The starting design was a 120-residue nanobody directed at pyridoxamine 5'-phosphate oxidase from Nitrososphaerota.

Target: MHKVRFLKKQKILHLATIDSKGMPHLVPVWYKYIGKKFYIGTNTKTSKAKNIAKNNKICFCVDAGVWSPIDGMMGTGRAKLIRDNYKVKKIAGQILLRYFKTLKGKSAKQLLDQTNCVIEITPLKVTSWHY

Starting nanobody: QVQLQESGGGLVQPGGSLRLSCAASGFTFGSLMEYWVRQAPEKGLEWVSTIFVLDGITYYKDSVKGRFTVSRDNAKNTLYLQMNSLKPEDAAQYYCATIASYGSRFRQYRGQGTQVTVSS

The two are predicted to dock like this:
């Protein structure tokens, strides 16, 4: 499996964070993989952002679905919250362009307007599979 | 199917020790996080401890730090909770749980639990 090509092709990352009580929380997210890091646009009011603010240790999984070839990658990482508005809007725009043809549509504009934070994940221990 | 089977519960005196086990099977590609939660009668689920499977990093609820140790045997795919210096407030049904793969999907799974009773 060519790891970079796989990560640039896939659309969903499953993000596991630790909440304030120590419970794991799992959520599917849109992402972009750039420079060996994952970037996720979000809002500071979301559970994933609040969890990361208190505990930056996370796990992730990216997979290709249920049909052969069954490819996937999972790992641990450290998350960092980027809150600088200029950087956030720039990175969020780059992420959204994986899912929309243009940022000029109503849905893309609404998502961009609601985005005030970016999660930057540095992967640490990673394993992958190819079947 | 992912299967989780807890064992090792029982009756113990205050200050005593128990070791809980959780045998896991049916993962397609493995697990990310494994954890223990507990539930006393008429109470909600309470988180106890978590281990990150790939790097072994552990977390504990403050009230059990220093008394409980979470670990796993990777060859046996088994999660453990060593419980020392048990107190009456530790009495509960203990469940192991995981965020793990079955097929190409990651989901949360929980076992049926094992009872821990602390009484003199």
């Amino acid at each position: 499996m060519h790891k970079v090509r796989f990560l640039k092709k896939q659309k969903i990352l499953h993000l596991a964070t630790i909440d304030s009580k120590g419970m794991p929380h799992l959520v599917p997210v849109w992402y972009k993989y750039i420079g060996k890091k994952f970037y996720i646009g979000t809002n500071t009011k979301t559970s994933k952002a609040k969890n990361i603010a208190k505990n930056n240790k996370i796990c992730f999984c990216v997979d290709a679905g249920v049909w052969s070839p069954i490819d996937g990658m999972m790992g641990t990482g450290r998350a960092k919250l980027i809150r600088d508005n200029y950087k956030v809007k720039k990175i969020a725009g780059q992420i959204l362009l994986r899912y929309f043809k243009t940022l000029k549509g109503k849905s893309a504009k609404q998502l961009l307007d609601q985005t005030n934070c970016v999660i930057e994940i540095t992967p640490l221990k990673v394993t992958s599979w190819h079947y | 199917q992912v299967q989780l089977q807890e064992s090792g519960g029982g009756l113990v005196q205050p200050g005593g020790s128990l070791r809980l086990s959780c045998a896991a099977s049916g993962f397609t590609f493995g697990s990310l996080m494994e954890y223990w939660v507990r539930q006393a009668p008429e109470k909600g689920l309470e988180w106890v401890s978590t281990i990150f499977v790939l790097d072994g990093i552990t977390y504990y609820k403050d009230s059990v730090k220093g008394r409980f140790t979470v670990s796993r045997d990777n060859a046996k795919n088994t999660l453990y909770l060593q419980m020392n210096s048990l107190k009456p407030e530790d009495a509960a049904q203990y469940y192991c749980a995981t965020i793990a793969s079955y097929g190409s999907r990651f989901r949360q799974y929980r076992g049926q639990g094992t009872q821990v009773t602390v009484s003199s």

The nanobody lay across the target's strands. CDR1 covered a largely hydrophobic surface including the target's Pro24, Cys59, Met74 and Trp129, while CDR2 reached its more polar Asn55, Lys57 and Thr76. CDR3 met the target's Leu26, Cys61 and the loop around Val66, and framework residues rested on its Met23. Numbering is sequential along each chain and follows no antibody scheme. All structures and binding effects here were computed rather than measured, and may be mistaken.

## Mutant 1: position 106

With arginine in place of Phe106 in CDR3, the nanobody was predicted to bind less strongly than the starting design. The ring had rested on the target's Cys61, Met74 and Trp129, a nonpolar patch probably ill suited to a charge. The mutant could not be placed reliably, and the starting design remained the current lead.

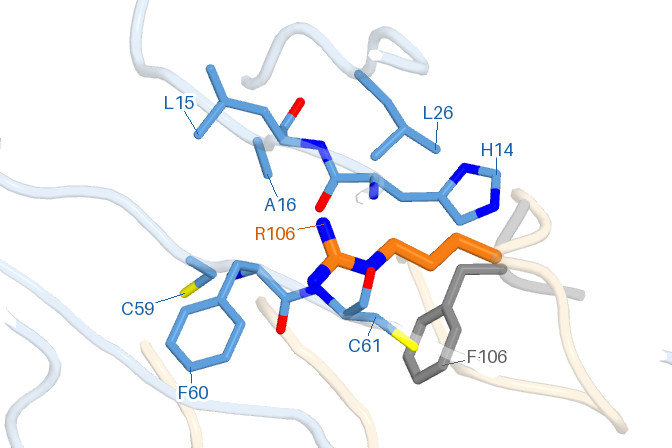
Arginine (orange) in place of Phe106 (gray), laid onto the earlier pose, with target residues including His14, Leu26 and Cys61 in blue. Each close-up shows one of several predicted models, with close polar atoms joined by dashes; only those that persist from model to model count as bonds in the text.

## Mutant 2: positions 54 and 106

With histidine in place of Leu54 and arginine in place of Phe106, predicted affinity decreased. Leu54 in CDR2 had lain against the target's Met74, Gly75 and Thr127. No dependable pose emerged, and since the arginine was unfavorable alone, the histidine's effect was unclear.

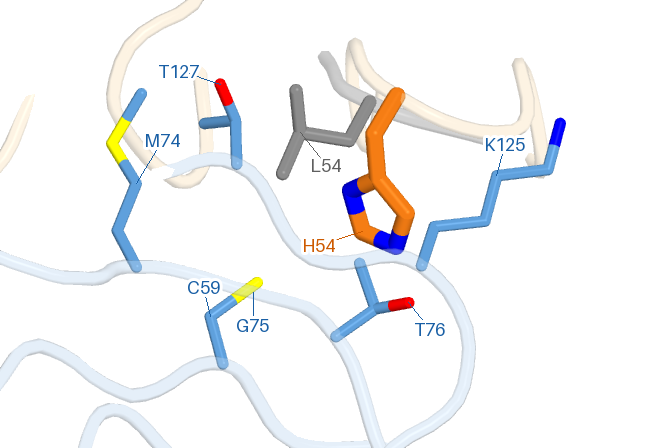
Histidine in place of Leu54, laid onto the earlier pose near the target's Met74, Gly75 and Thr127.

## Mutant 3: positions 33 and 59

Carrying asparagine in place of Met33 and histidine in place of Tyr59, the binder formed a weaker modelled interaction than the current lead. Met33 in CDR1 had contacted the target's Ala16, Ile18, Pro24 and Cys59, and Tyr59 in CDR2 its Asn55 and Lys57. An amide may have suited the methionine's nonpolar site poorly, but the pose was uncertain and neither replacement was tested alone.

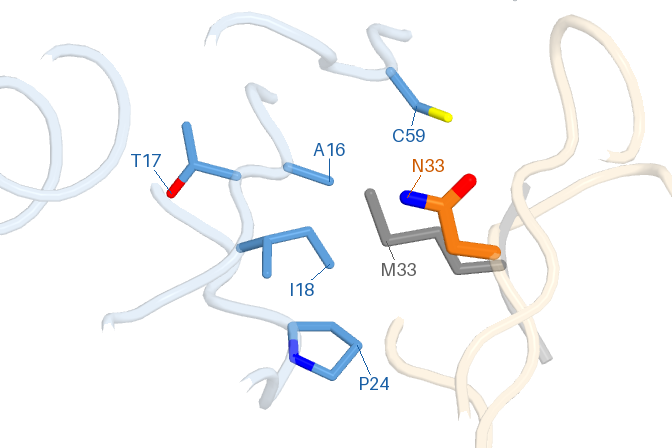
Asparagine in place of Met33, laid onto the earlier pose near the target's Ile18, Pro24 and Cys59.

## Mutant 4: position 103

Arginine in place of Gly103 was tried, and computed binding rose. This CDR3 glycine had made no lasting contact, and the arginine only grazed the target's Val66, but the binder's Phe106 gained contact with the target's His14 and Leu26. The benefit may therefore have come through the loop's conformation. This mutant became the current lead.

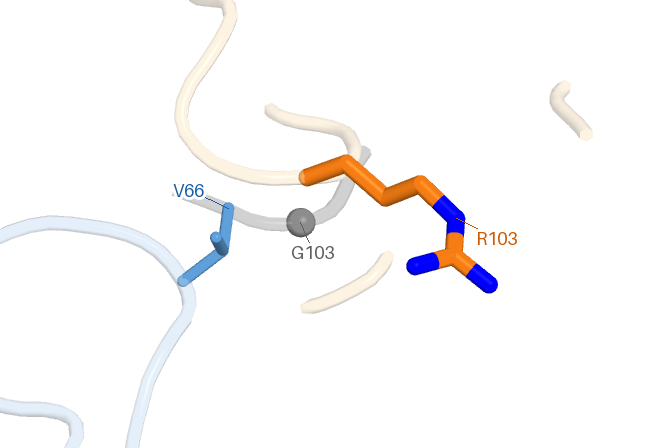
Arginine in place of Gly103, beside the target's Val66.

## Mutant 5: position 29

The mutant with serine in place of Phe29 seemed, in the prediction, to bind less strongly than the current lead. The CDR1 ring had spanned the target's Ile70, Trp129 and Tyr131. Serine reached only the tryptophan, probably leaving too much of this hydrophobic patch uncovered.

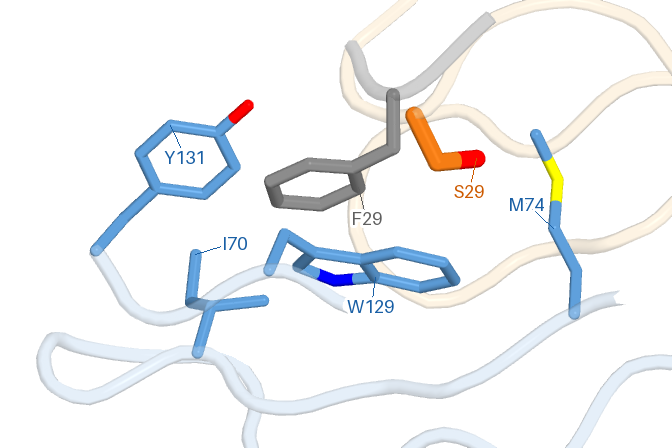
Serine in place of Phe29, with the target's Ile70, Trp129 and Tyr131.

## Mutant 6: positions 55 and 103

With asparagine in place of Asp55 and lysine in place of Arg103, predicted affinity fell steeply. In the current lead, Asp55 in CDR2 formed a salt bridge with the target's Lys57 and a hydrogen bond to its Thr76. Losing the charge may have mattered, but the mutant's pose was unresolved, and the lysine could also have contributed.

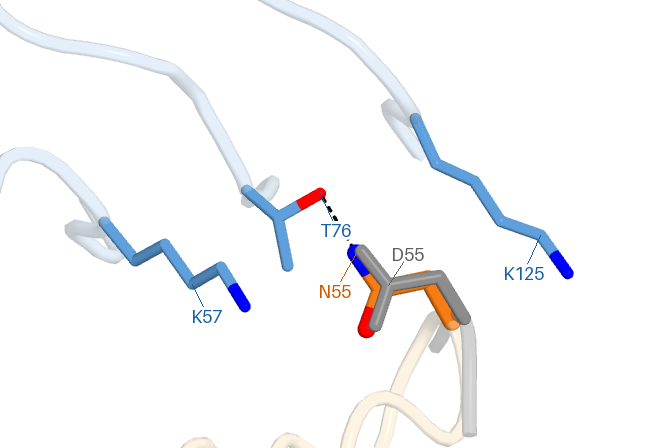
Asparagine in place of Asp55, with the target's Lys57, Thr76 and Lys125.

## Mutant 7: position 59

Carrying phenylalanine in place of Tyr59, the binder formed a far weaker modelled interaction than the current lead. Only a hydroxyl was removed, which suggested that it mattered at this polar edge. The contacts did not explain so large a loss: the tyrosine had merely brushed the target's Asn55 and Lys57, and the mutant had no reliable placement.

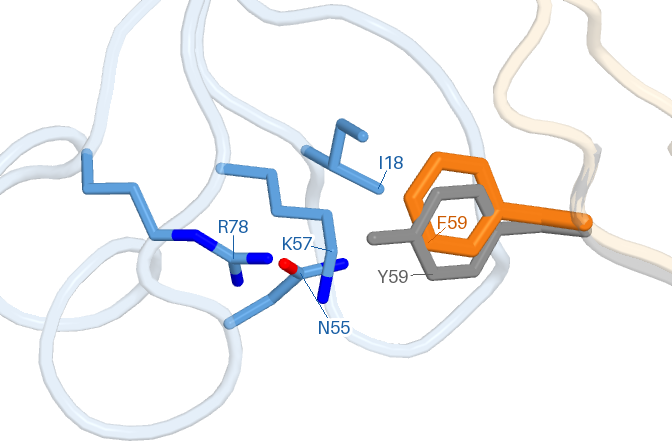
Phenylalanine in place of Tyr59, with the target's Ile18, Asn55 and Lys57.

## Mutant 8: positions 54 and 104

Alanine in place of Leu54 was tried with tryptophan in place of Ser104, and computed binding dropped sharply. Leu54 had covered the target's Met74, Gly75, Lys125 and Thr127, while Ser104 in CDR3 had skimmed its Asp63, Gly65 and Val66. Lost packing or new crowding could have been responsible, and there was no trustworthy pose to consult.

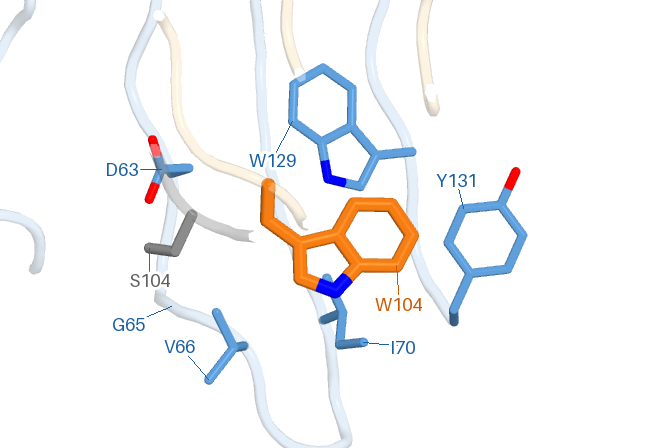
Tryptophan in place of Ser104, with the target's Asp63, Gly65 and Val66.

## Mutant 9: positions 32 and 35

With isoleucine in place of both Leu32 and Tyr35, the nanobody was predicted to bind far less strongly than the current lead. In CDR1, Leu32 had sat on the target's Cys59, Phe60 and Met74, and Tyr35 on its Met23 and Pro24. Hydrophobicity alone apparently did not suffice at one or both sites, though the new contacts could not be determined.

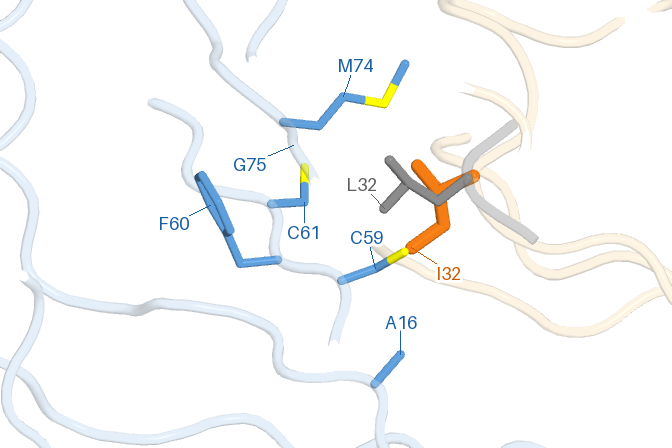
Isoleucine in place of Leu32, with the target's Cys59, Phe60 and Met74.

## Mutant 10: position 108

With threonine in place of Gln108 in CDR3, predicted affinity increased. The glutamine had lightly touched the target's Pro24 and Leu26, whereas threonine made no persistent contact, so the gain was probably indirect. The binder's Tyr59 gained a hydrogen bond to the target's Asn55, and its Thr50 and Ser104 gained packing, although its Trp47 and Asp55 lost hydrogen bonds. This mutant, which retained Arg103, became the current lead.

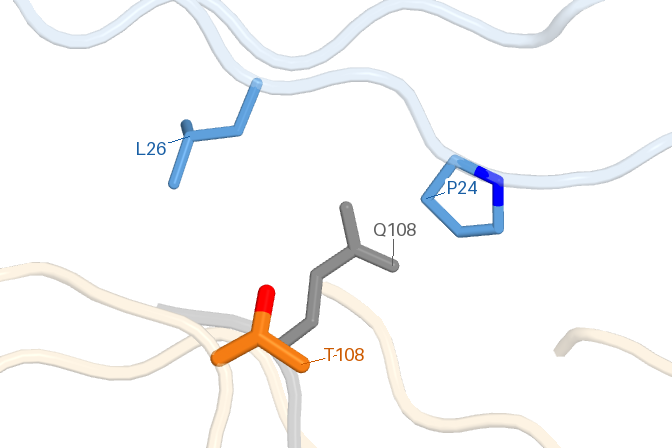
Threonine in place of Gln108, with the target's Pro24 and Leu26.

## Mutant 11: position 57

Carrying aspartate in place of Ile57 in CDR2, the binder formed a modelled interaction that roughly matched the current lead's. Packing against the target's Lys57 gave way to a salt bridge with it, whose benefit was perhaps offset by the cost of stripping water from the charges. The replacement was not kept.

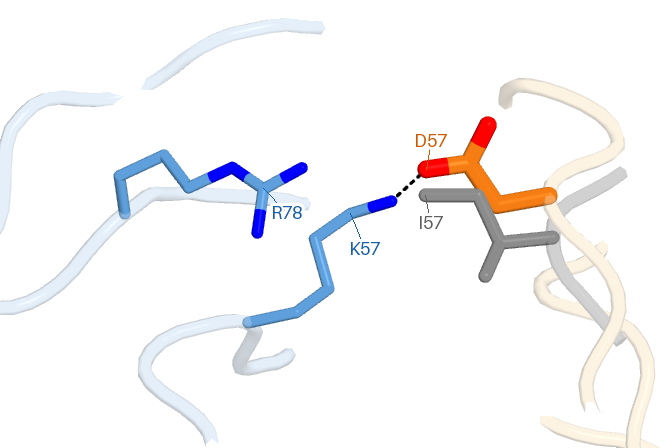
Aspartate in place of Ile57, with the target's Lys57 and Arg78.

## Mutant 12: position 31

Aspartate in place of Ser31 in CDR1 was tried, and computed binding dropped steeply. Both side chains only grazed the target's Met74, so direct contacts explained little. A charge may have been unwelcome beside this nonpolar surface; elsewhere, the binder's Ser101 lost contact with the target's Trp129.

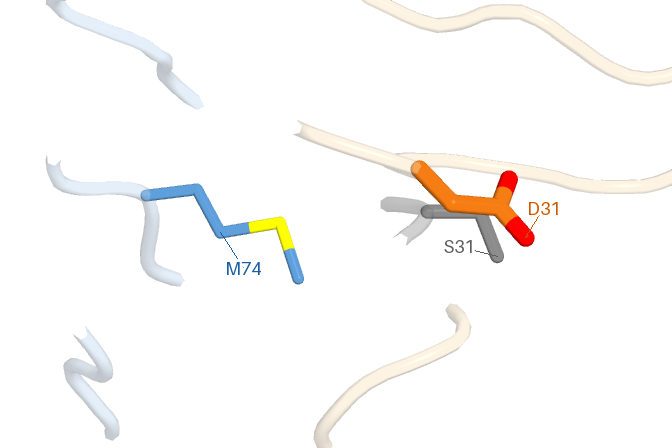
Aspartate in place of Ser31, beside the target's Met74.

## Mutant 13: position 29

The mutant with methionine in place of Phe29 appeared, as modelled, to bind less strongly than the current lead. Methionine still reached the target's Ile70, Trp129 and Tyr131. Together with the serine result, this suggested that the patch preferred a rigid aromatic ring.

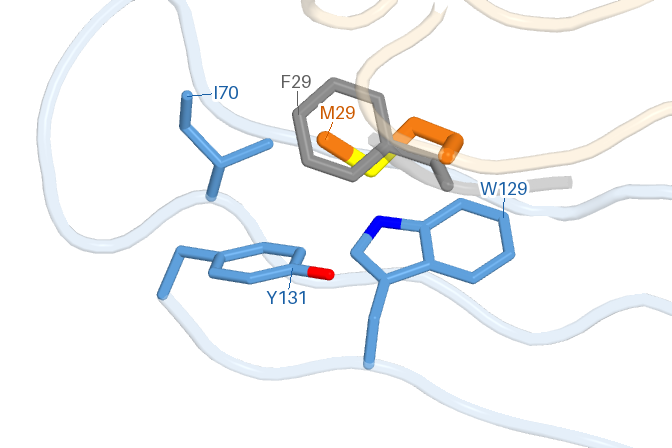
Methionine in place of Phe29, with the target's Ile70, Trp129 and Tyr131.

## Mutant 14: position 33

With leucine in place of Met33, predicted affinity decreased greatly. Leucine kept contact with the target's Pro24 but lost its Ala16, Ile18 and Cys59. Both side chains are nonpolar and similar in size, so shape was the likely difficulty.

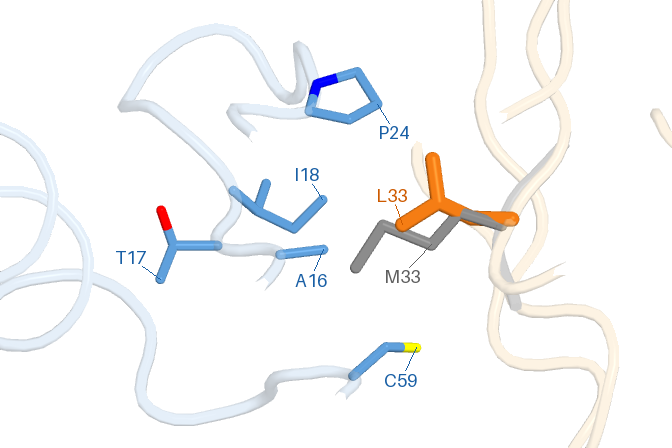
Leucine in place of Met33, with the target's Ala16, Ile18, Pro24 and Cys59.

## Mutant 15: positions 33 and 106

Carrying isoleucine in place of Met33 and methionine in place of Phe106, the binder formed a far stronger modelled interaction than the current lead. Ile33 lost the target's Ala16 and Ile18 but held Pro24 and, unlike leucine, Cys59. Met106 kept the target's His14 and Cys61 and lost Leu26. Elsewhere, the binder's Leu54 gained packing with the target's Met74, and its Tyr59 with the target's Asn55. The pair may have let the interface settle better, though neither replacement could be credited alone. Both were carried forward.

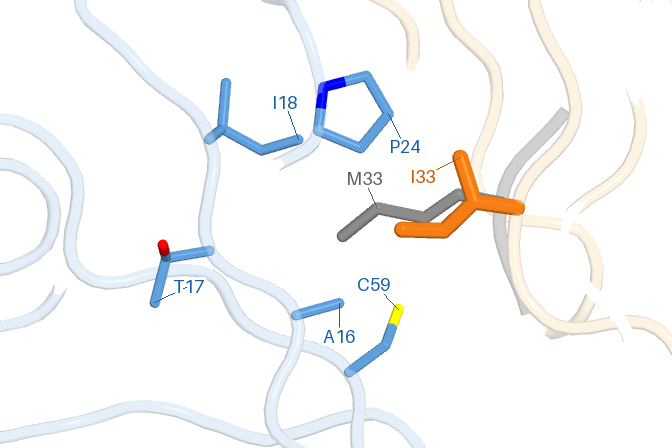
Isoleucine in place of Met33, with the target's Ala16, Ile18, Pro24 and Cys59.

## Mutant 16: position 104

Glycine in place of Ser104 was tried, and computed binding held about steady. Serine had lain against the target's Asp63 and Ala64 and hydrogen-bonded to the backbone of its Ala64 and Gly65. Glycine bonded to that same Gly65 through its own backbone, which may have been enough. The current lead kept serine.

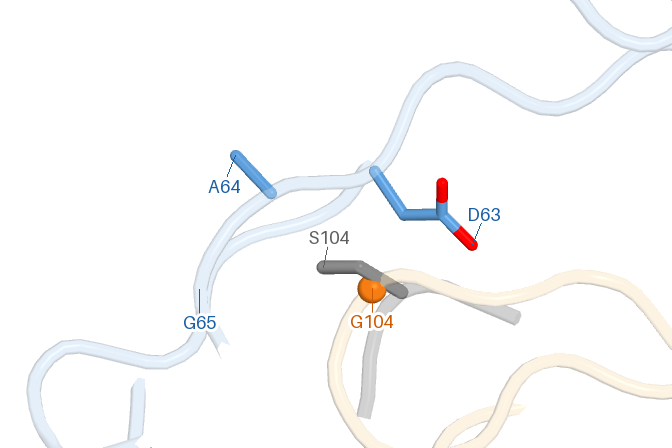
Glycine in place of Ser104, with the target's Asp63, Ala64 and Gly65.

## Mutant 17: position 33

With tryptophan in place of Ile33, the nanobody was predicted to bind far less strongly than the current lead. The ring kept the target's Pro24 and Cys59 and added its Thr17 and Ile18. Its bulk may have displaced neighbors, since the binder's Thr50 lost a hydrogen bond to the target's Gly22 backbone, and its Leu54 left the target's Met74.

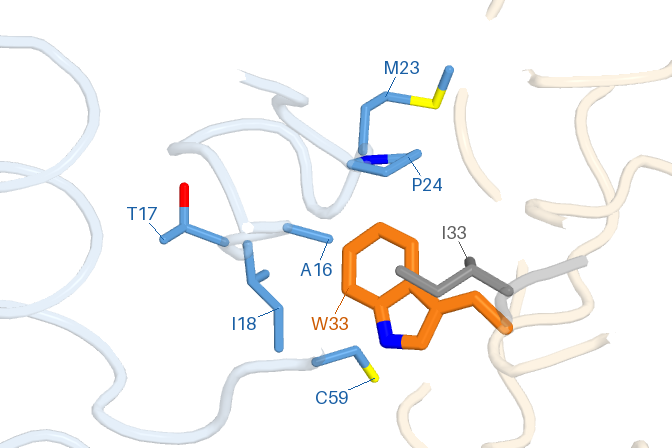
Tryptophan in place of Ile33, with the target's Thr17, Ile18, Pro24 and Cys59.

## The final design and the target's preferences

Mutant 15 ranked best, with predicted binding far stronger than the starting design's. It differed from that design by Ile33, Arg103, Met106 and Thr108.

Final nanobody: QVQLQESGGGLVQPGGSLRLSCAASGFTFGSLIEYWVRQAPEKGLEWVSTIFVLDGITYYKDSVKGRFTVSRDNAKNTLYLQMNSLKPEDAAQYYCATIASYRSRMRTYRGQGTQVTVSS

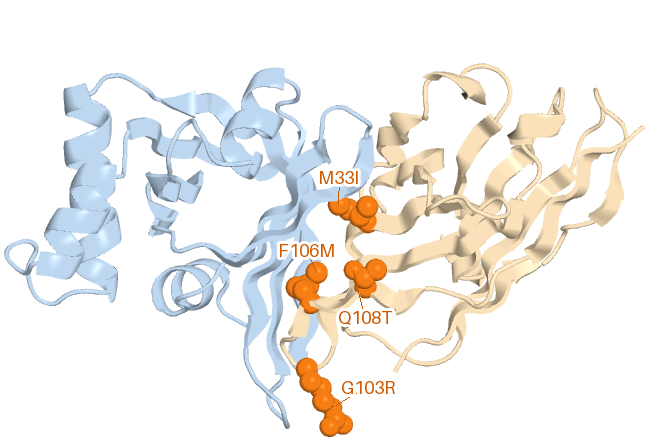
The final complex, with the target pale blue, the binder pale orange and the side chains that differ from the start as orange spheres.

The final interface was confidently modelled, with Arg103 now lying against the target's Val66, Trp67 and Ile70. On the binder, the predictions favored a closely fitted hydrophobic center: an aromatic ring at 29, Leu32 with Tyr35, and Ile33 paired with Met106. Around it, they favored tyrosine at 59, hydrogen-bonded to the target's Asn55, along with arginine at 103 and threonine at 108. Support for the binder's Leu54 and Asp55 came only from paired replacements, while position 57 tolerated aspartate and 104 glycine. The predictions weighed against aspartate at 31, arginine at 106, leucine or tryptophan at 33, and giving up the ring at 29 or the hydroxyl at 59.